Nanobody design against an SDR family oxidoreductase from Rhodobacterales

Target, the oxidoreductase or possibly one domain of it: MKCENGRCGFAARRLARRPARPDRSRRAARPGPDPCPGAAGNSLCGAEHGMCRGAGDARLINAILDVASRHGRLDVVHSHAGVQVAGRLDQIDVKQLDLSWRLNVRAPFLAAQAAMRVMAPAGQGSIIVTASNSGVQHDRQMIAYCTTKHAVIAMVRQIAVDFAGAGIRCNALCPGFIDTPFNAGFEHQMGGRRELERYIKQNIPMGRWDRPDEIAEAIVYLASDKSSFMTGHALVIDGAKSL

Starting nanobody, numbered sequentially like the target: QVQLVESGGGPVEAGGSLRLSCAASGRISDNTALAWFRQAPGKEREFLSVLHWGSGSTSIADSVKGRFTMSRDPAKITVYLQMNGLKPEDTAVYYCAANPGGYFMGLDNPEIYDDWGQGTQVTVSS

This is the structural model for those sequences.
Amino acid sequence: MKCENGRCGFAARRLARRPARPDRSRRAARPGPDPCPGAAGNSLCGAEHGMCRGAGDARLINAILDVASRHGRLDVVHSHAGVQVAGRLDQIDVKQLDLSWRLNVRAPFLAAQAAMRVMAPAGQGSIIVTASNSGVQHDRQMIAYCTTKHAVIAMVRQIAVDFAGAGIRCNALCPGFIDTPFNAGFEHQMGGRRELERYIKQNIPMGRWDRPDEIAEAIVYLASDKSSFMTGHALVIDGAKSL
Amino acid sequence: QVQLVESGGGPVEAGGSLRLSCAASGRISDNTALAWFRQAPGKEREFLSVLHWGSGSTSIADSVKGRFTMSRDPAKITVYLQMNGLKPEDTAVYYCAANPGGYFMGLDNPEIYDDWGQGTQVTVSS
């Protein structure tokens, strides 16, 4: 499954062998079910994408198991799917709520469940779920998004405590405001690009957007042995926006 | 409640070009997202591109980046999909879809789009 910039995806990855230190060349390549990049829910590890279409749970589960079968192992799964719909309690309809739960919470649950069938017997694995800084703070008029991103972080923490003894790590990635074409609604609401840039400078202490390559580096870190003692963590990368 | 009418499909030889049009009517606002999808026989709908109506900003799926581009004509309330370097694998029914806005992520998911056109067939011969 692939997603890119507002699209859904999952990826599963084989590591043929782990060096004493992680090598960036292991992030590479190709999908089949490799999750990926940015806040947008797609997957190359460093920028990979999967695709979610409400295609049913069997397709997601089978994609993960197919990678394990073809490669004889499964070392990393990165769940990057999601939707973000704006609205207050009195503005979000049930279709929007249900879709938010299905894509932001249920899909990562099913991906993690399928991955665990392979990782736990092998005694190793890293599960990465893209959440958001909206999972550790609240944003006005984002009830469906913030609720689901908090829920998925709770899920990550539960998987971590339950499977740490099996050698499995599970961490959430929490990006902030990433510059994509689909921020154009913000741009219009702010009165143009200049006003949006002023908002960013005023509201993000580091004074700028996240870059997709910064998010990709964090995914590589969480996938690699360099984070070997990190599990159950919500890794926030938002330029201190949520503080 | 946006009505969408696609046109411009048809047969084309491999390597050729087509421009699809989607004329929109009804309630269009600055926050409206207009998207192109396609569906090949026996496959699910595939996201191709999306345009934010107010700004004209676009995003293109990786699978067609470099070959397909999306644009708009505000006077005609119409969006276009320019398709170059067409391959037999591009054979599909092409759909235009609209969402009234409010989504910042998940725009490649067909389930967020409330209004759909009837589709236009593109057939690429080898």

All structures and binding effects here are computed predictions, not measurements.

Problem 1. The starting nanobody is the template, meaning the best design so far. What does Y103->P/L107->A, in CDR3, do to it?

Solution. The mutant ranks far worse. In the template, Y103 rests against target V83 and V85, while L107 only grazes target F182. Proline removes the aromatic ring and restricts the backbone, either of which could unsettle the loop. The mutant cannot be placed reliably on the target, so its contacts are unknown.

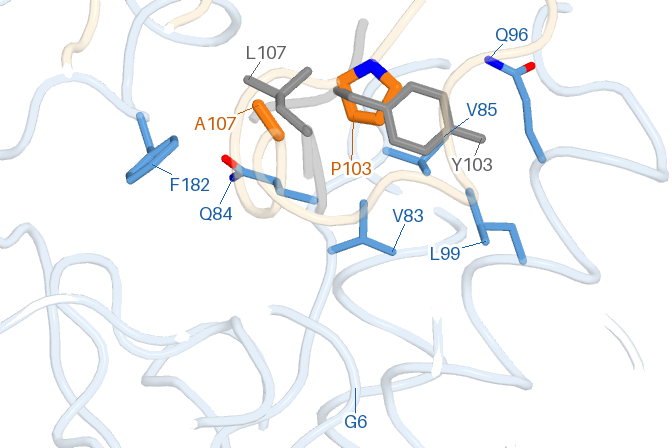
Y103->P/L107->A near target V83, V85 and F182, with old side chains gray, new ones orange and target residues blue. In every panel, a dashed line is a polar contact in that particular model; a bond that most other predictions lack is treated as absent in the text.

Problem 2. How does Y103->N/D108->Q, also in CDR3, fare?

Solution. Predicted affinity falls sharply, and the binding mode is uncertain. Asparagine is small and polar, a poor substitute for a ring lying against two target valines. Neutral glutamine cannot reproduce the salt bridge from D108 to target R7. Either loss could be responsible.

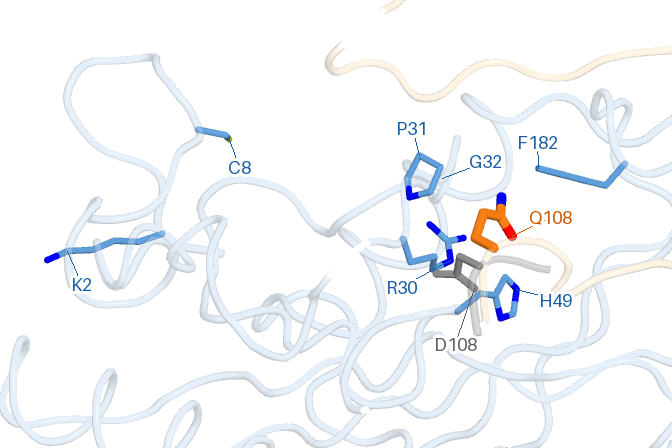
D108->Q with target residues including C8, R30 and F182.

Problem 3. What follows from S59->M/G106->Y, in CDR2 and CDR3 respectively?

Solution. This mutant is predicted to bind far worse, with no dependable model of the complex. S59 lies against target F182, and G106 just reaches target G6, G82 and V83. Both replacements add bulk, and tyrosine also removes glycine's backbone freedom, so crowding or loop strain is plausible.

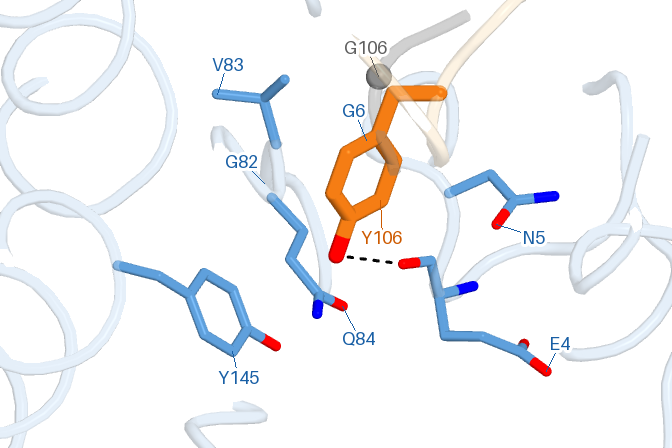
G106->Y near target G6, G82 and V83.

Problem 4. What is the effect of H52->F/I112->V, in CDR2 and CDR3?

Solution. The modelled interaction gets stronger, and the mutant becomes the template. F52 keeps histidine's contacts with target A184 and H188 and adds G185. A nonpolar ring probably suits this stretch of helix, where alanine and glycine leave a flat surface. V112 settles against target L99, which isoleucine only brushed.

The nanobody also shifts. Its D30 backbone and S55 form hydrogen bonds to target H188, and S59 forms one to the backbone of target A184, while M105 loses contact with target G82 and V83. The gain cannot be assigned to either edit alone.

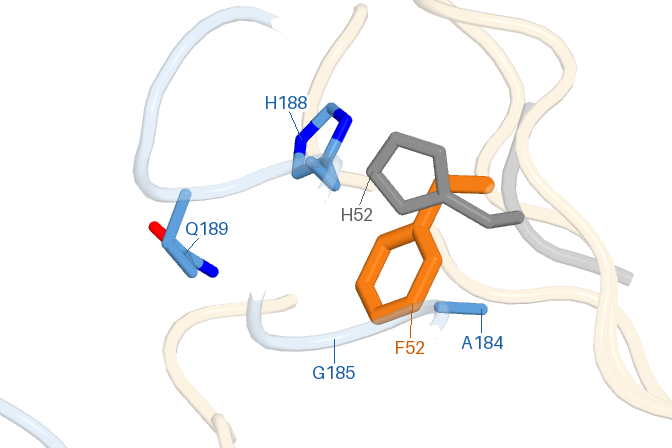
H52->F beside target A184, G185 and H188.

Problem 5. How does T58->Y/G106->A, in CDR2 and CDR3, compare with the new template?

Solution. It ranks far worse and has no trustworthy placement. T58 has only slight contact with target A184, as does G106 with target G82 and V83, so lost contacts explain little. Position 106 may have no room even for a methyl group, though the large tyrosine at 58 could also be the cause.

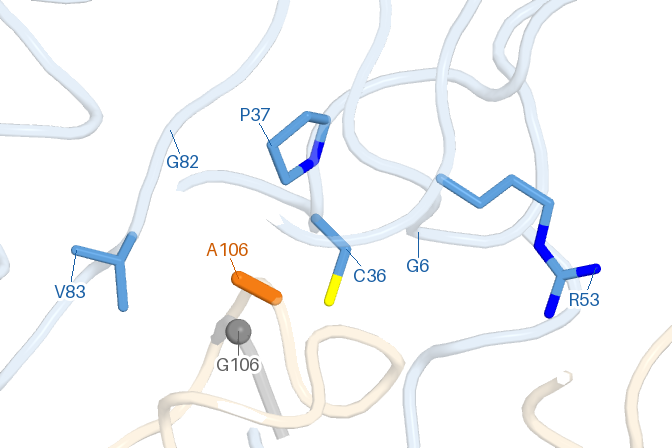
G106->A with target G6, R53, G82 and V83.

Problem 6. What happens with F52->R/F104->I, in CDR2 and CDR3?

Solution. Predicted affinity falls. R52 retains only target H188 of phenylalanine's three partners. The nanobody shifts, losing the D30 and S59 hydrogen bonds and the contact of S57 with target A184. I104 keeps the backbone hydrogen bond to target Q84 and the contacts with Q84, A86, M142, F186 and Q189, and adds G185. This points toward the flexible, charged arginine as the likelier cause.

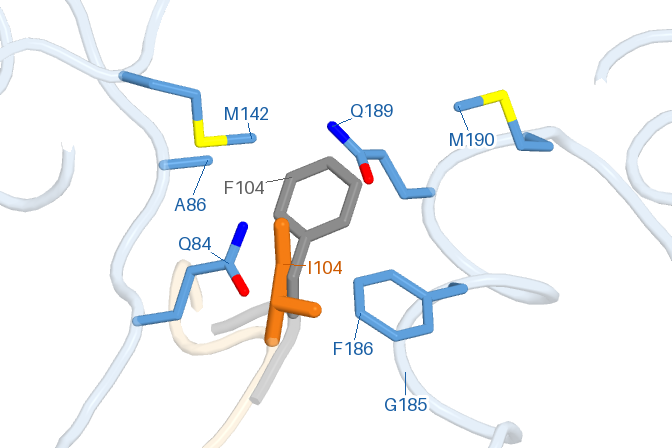
F104->I among target Q84, A86, M142, G185, F186 and Q189.

Problem 7. And with lysine at 52, in F52->K/F104->I?

Solution. The mutant is predicted to bind worse than the template. K52 merely skims target G185, and the S55 and S59 hydrogen bonds disappear. I104 holds most of phenylalanine's contacts, though not target A86. Y103 gains target Q96 and L99, apparently without compensating. A long cationic chain seems a poor cover for the helix around target A184.

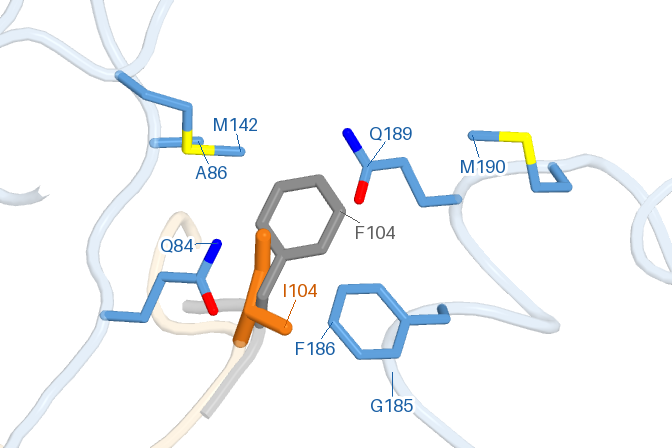
F104->I with target Q84, M142, F186 and Q189.

Problem 8. What does F52->P/F104->D do at the same two positions?

Solution. The modelled interaction gets weaker. P52 touches target A184 and H188 but misses G185. D104 keeps the backbone bond to target Q84 and adds a hydrogen bond to Q189, but gives up close contact with Q84, A86 and M142. In the shifted complex, S57 also bonds to target E187. The new polar bonds seem not to repay the loss of two aromatic rings.

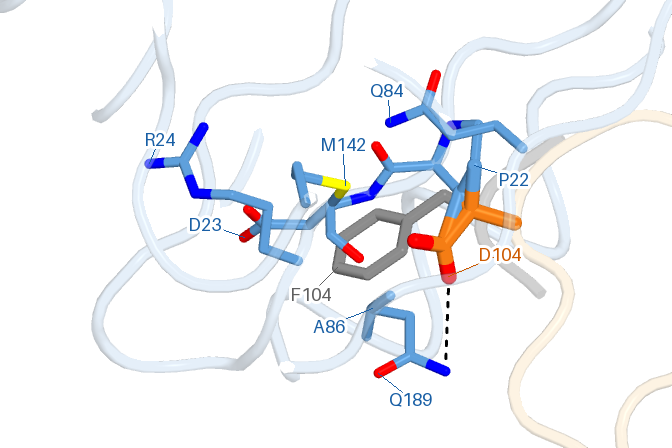
F104->D with target Q84, A86, M142 and Q189.

Problem 9. How does F104->V/N109->W, both in CDR3, turn out?

Solution. Predicted affinity rises, and this mutant takes over as the template. N109 touched only target R53, whereas W109 spreads across R53, G54, A81, V83 and L103, a largely nonpolar patch well suited to an indole ring. V104 keeps the backbone bond to target Q84 and contacts with Q84, F186 and Q189, trading A86 and M142 for G185.

As the nanobody shifts, Y103 gains target Q96 and L99. E111 exchanges its salt bridge with target R102 for a hydrogen bond to the backbone of A55, and V112 loosens from target L99. Tryptophan is the tempting explanation for the gain, but no mutant isolates it.

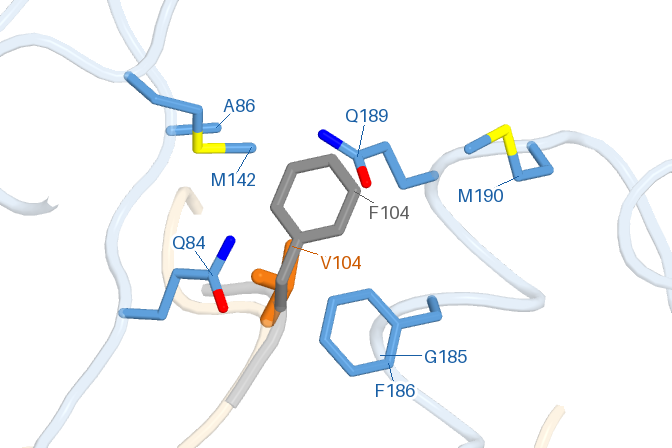
F104->V among target Q84, G185, F186 and Q189.

Problem 10. What comes of S55->T/Y103->N, in CDR2 and CDR3?

Solution. The mutant ranks far worse. T55 loses serine's hydrogen bond to target H188. N103 touches target A86 and forms a backbone bond with it, but abandons V83, V85, Q96 and L99. The nanobody moves, gaining contacts around target P181 and F182 while losing the N31 hydrogen bond to target H188 and the salt bridge from framework E44 to target R59. Asparagine is probably too small and polar to fill tyrosine's place.

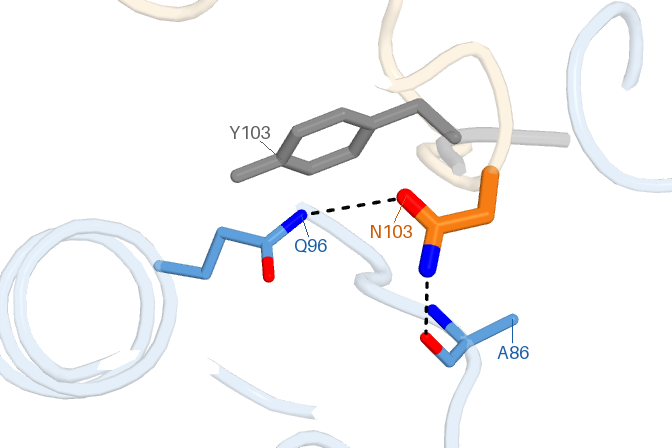
Y103->N with target A86 and Q96, the old binder laid onto the new pose.

Problem 11. Where does V104->N/D114->W, in CDR3, stand against the template?

Solution. It is predicted to bind worse. N104 keeps the backbone bond and adds hydrogen bonds to target Q84 and Q189, but loses G185. W114 lies against target D93 and K95, replacing aspartate's salt bridge to K95. With the accompanying shift, S55, S57 and S59 each lose a close contact. As with aspartate at 104, extra hydrogen bonding may not offset the cost of burying a polar group, although the lost charge pair could matter as much.

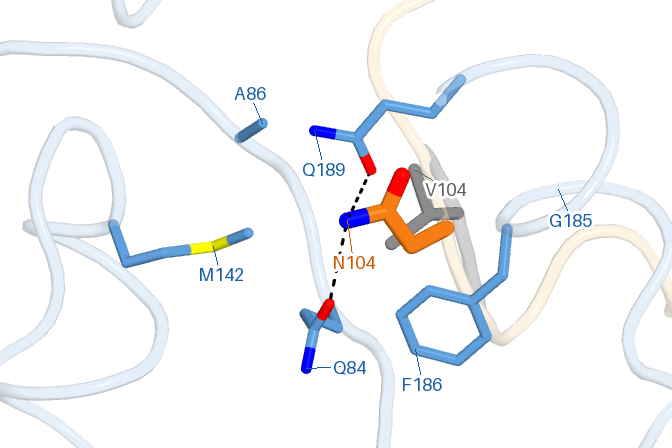
V104->N near target Q84, G185, F186 and Q189.

Problem 12. What is the result of V104->I/G106->R, in CDR3?

Solution. The modelled interaction gets much weaker, and the mutant's position on the target is unresolved. Isoleucine at 104 preserved the Q84 backbone bond in earlier mutants, so suspicion falls on arginine, which replaces a glycine near target G6, G82 and V83. Tyrosine, alanine and arginine at 106 all accompany the same outcome, suggesting that the loop needs glycine's small size or flexibility.

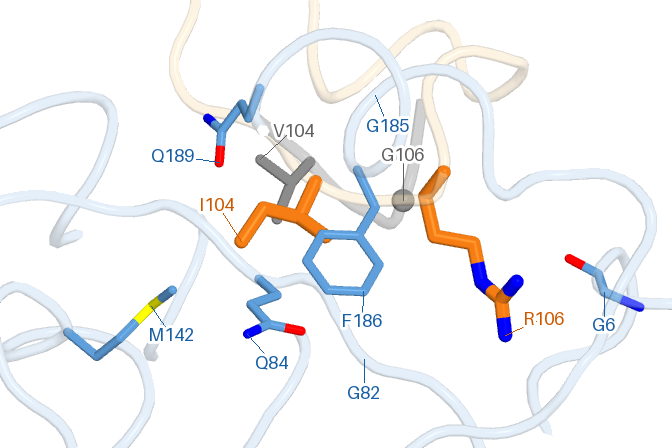
V104->I/G106->R with target G6, G82, Q84 and F186.

Problem 13. What does E111->L/V112->A, in CDR3, change?

Solution. Predicted affinity falls steeply. L111 keeps contact with target L99 and adds R53, but cannot make glutamate's hydrogen bond to the backbone of A55. A112 still grazes target L99 but no longer V83, and V104 loses target Q189. The lost hydrogen bond may contribute, but these modest changes do not fully explain so large a drop.

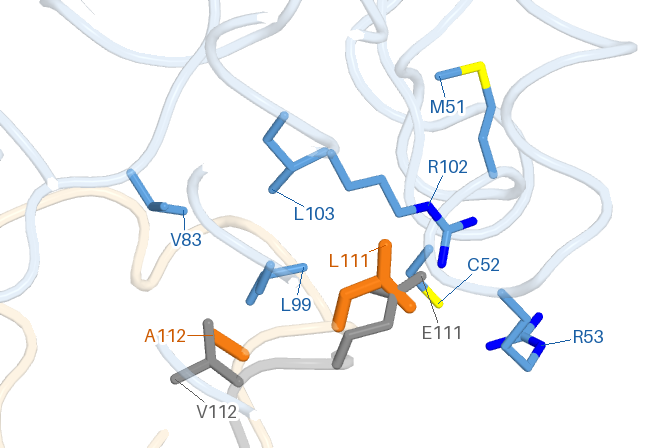
E111->L/V112->A near target R53, V83, L99 and R102.

Problem 14. How does S57->I/Y103->K, in CDR2 and CDR3, fare?

Solution. This mutant is predicted to bind far worse. I57 extends serine's contact with target A184 to E187 and H188. K103 touches target Q189 and forms a backbone bond with A86, but leaves all four of tyrosine's partners. The nanobody shifts, S55 loosens from target H188, and S59 loses its contact with target F182 and its bond to A184. Like asparagine, lysine apparently cannot stand in for the ring.

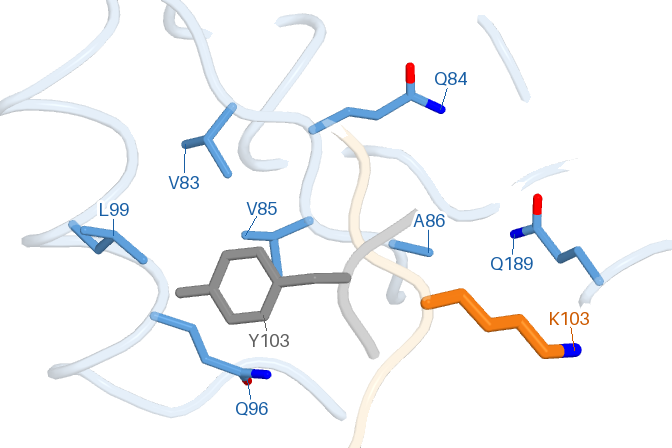
Y103->K with target V83, V85, A86, Q96, L99 and Q189.

The best design overall is the mutant from Problem 9, carrying H52->F/F104->V/N109->W/I112->V. It ranks far better than the start, and its interface is predicted with confidence.

Final nanobody: QVQLVESGGGPVEAGGSLRLSCAASGRISDNTALAWFRQAPGKEREFLSVLFWGSGSTSIADSVKGRFTMSRDPAKITVYLQMNGLKPEDTAVYYCAANPGGYVMGLDWPEVYDDWGQGTQVTVSS

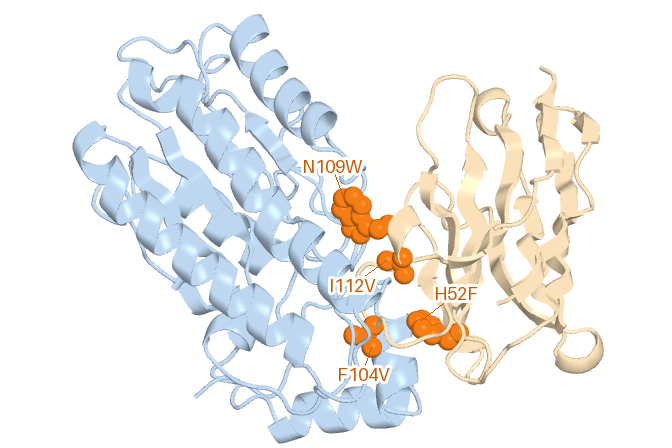
The whole final complex, with the target pale blue, the binder pale orange and side chains that differ from the start as orange spheres.

The predictions favor a CDR3 held by backbone hydrogen bonds, from G102 to target A86 and from V104 and M105 to target Q84. Around these they favor tyrosine at 103 against target V83, V85, Q96 and L99, a nonpolar residue such as valine at 104, glycine at 106, and tryptophan at 109 over the patch from target R53 to L103. In CDR2 they favor phenylalanine at 52 against the helix bearing target A184 and H188, with small hydrogen-bonding serines at 55 and 59. Acidic binder residues complete the interface: E44, D108 and D114 pair with target R59, R7 and K95, and E111 bonds to the backbone of target A55.

The predictions disfavor replacing Y103 or G106, putting a positive charge or proline at 52, making 104 polar, and removing the acids at 108, 111 or 114. Because every mutant carries two edits, each single-position preference remains an inference.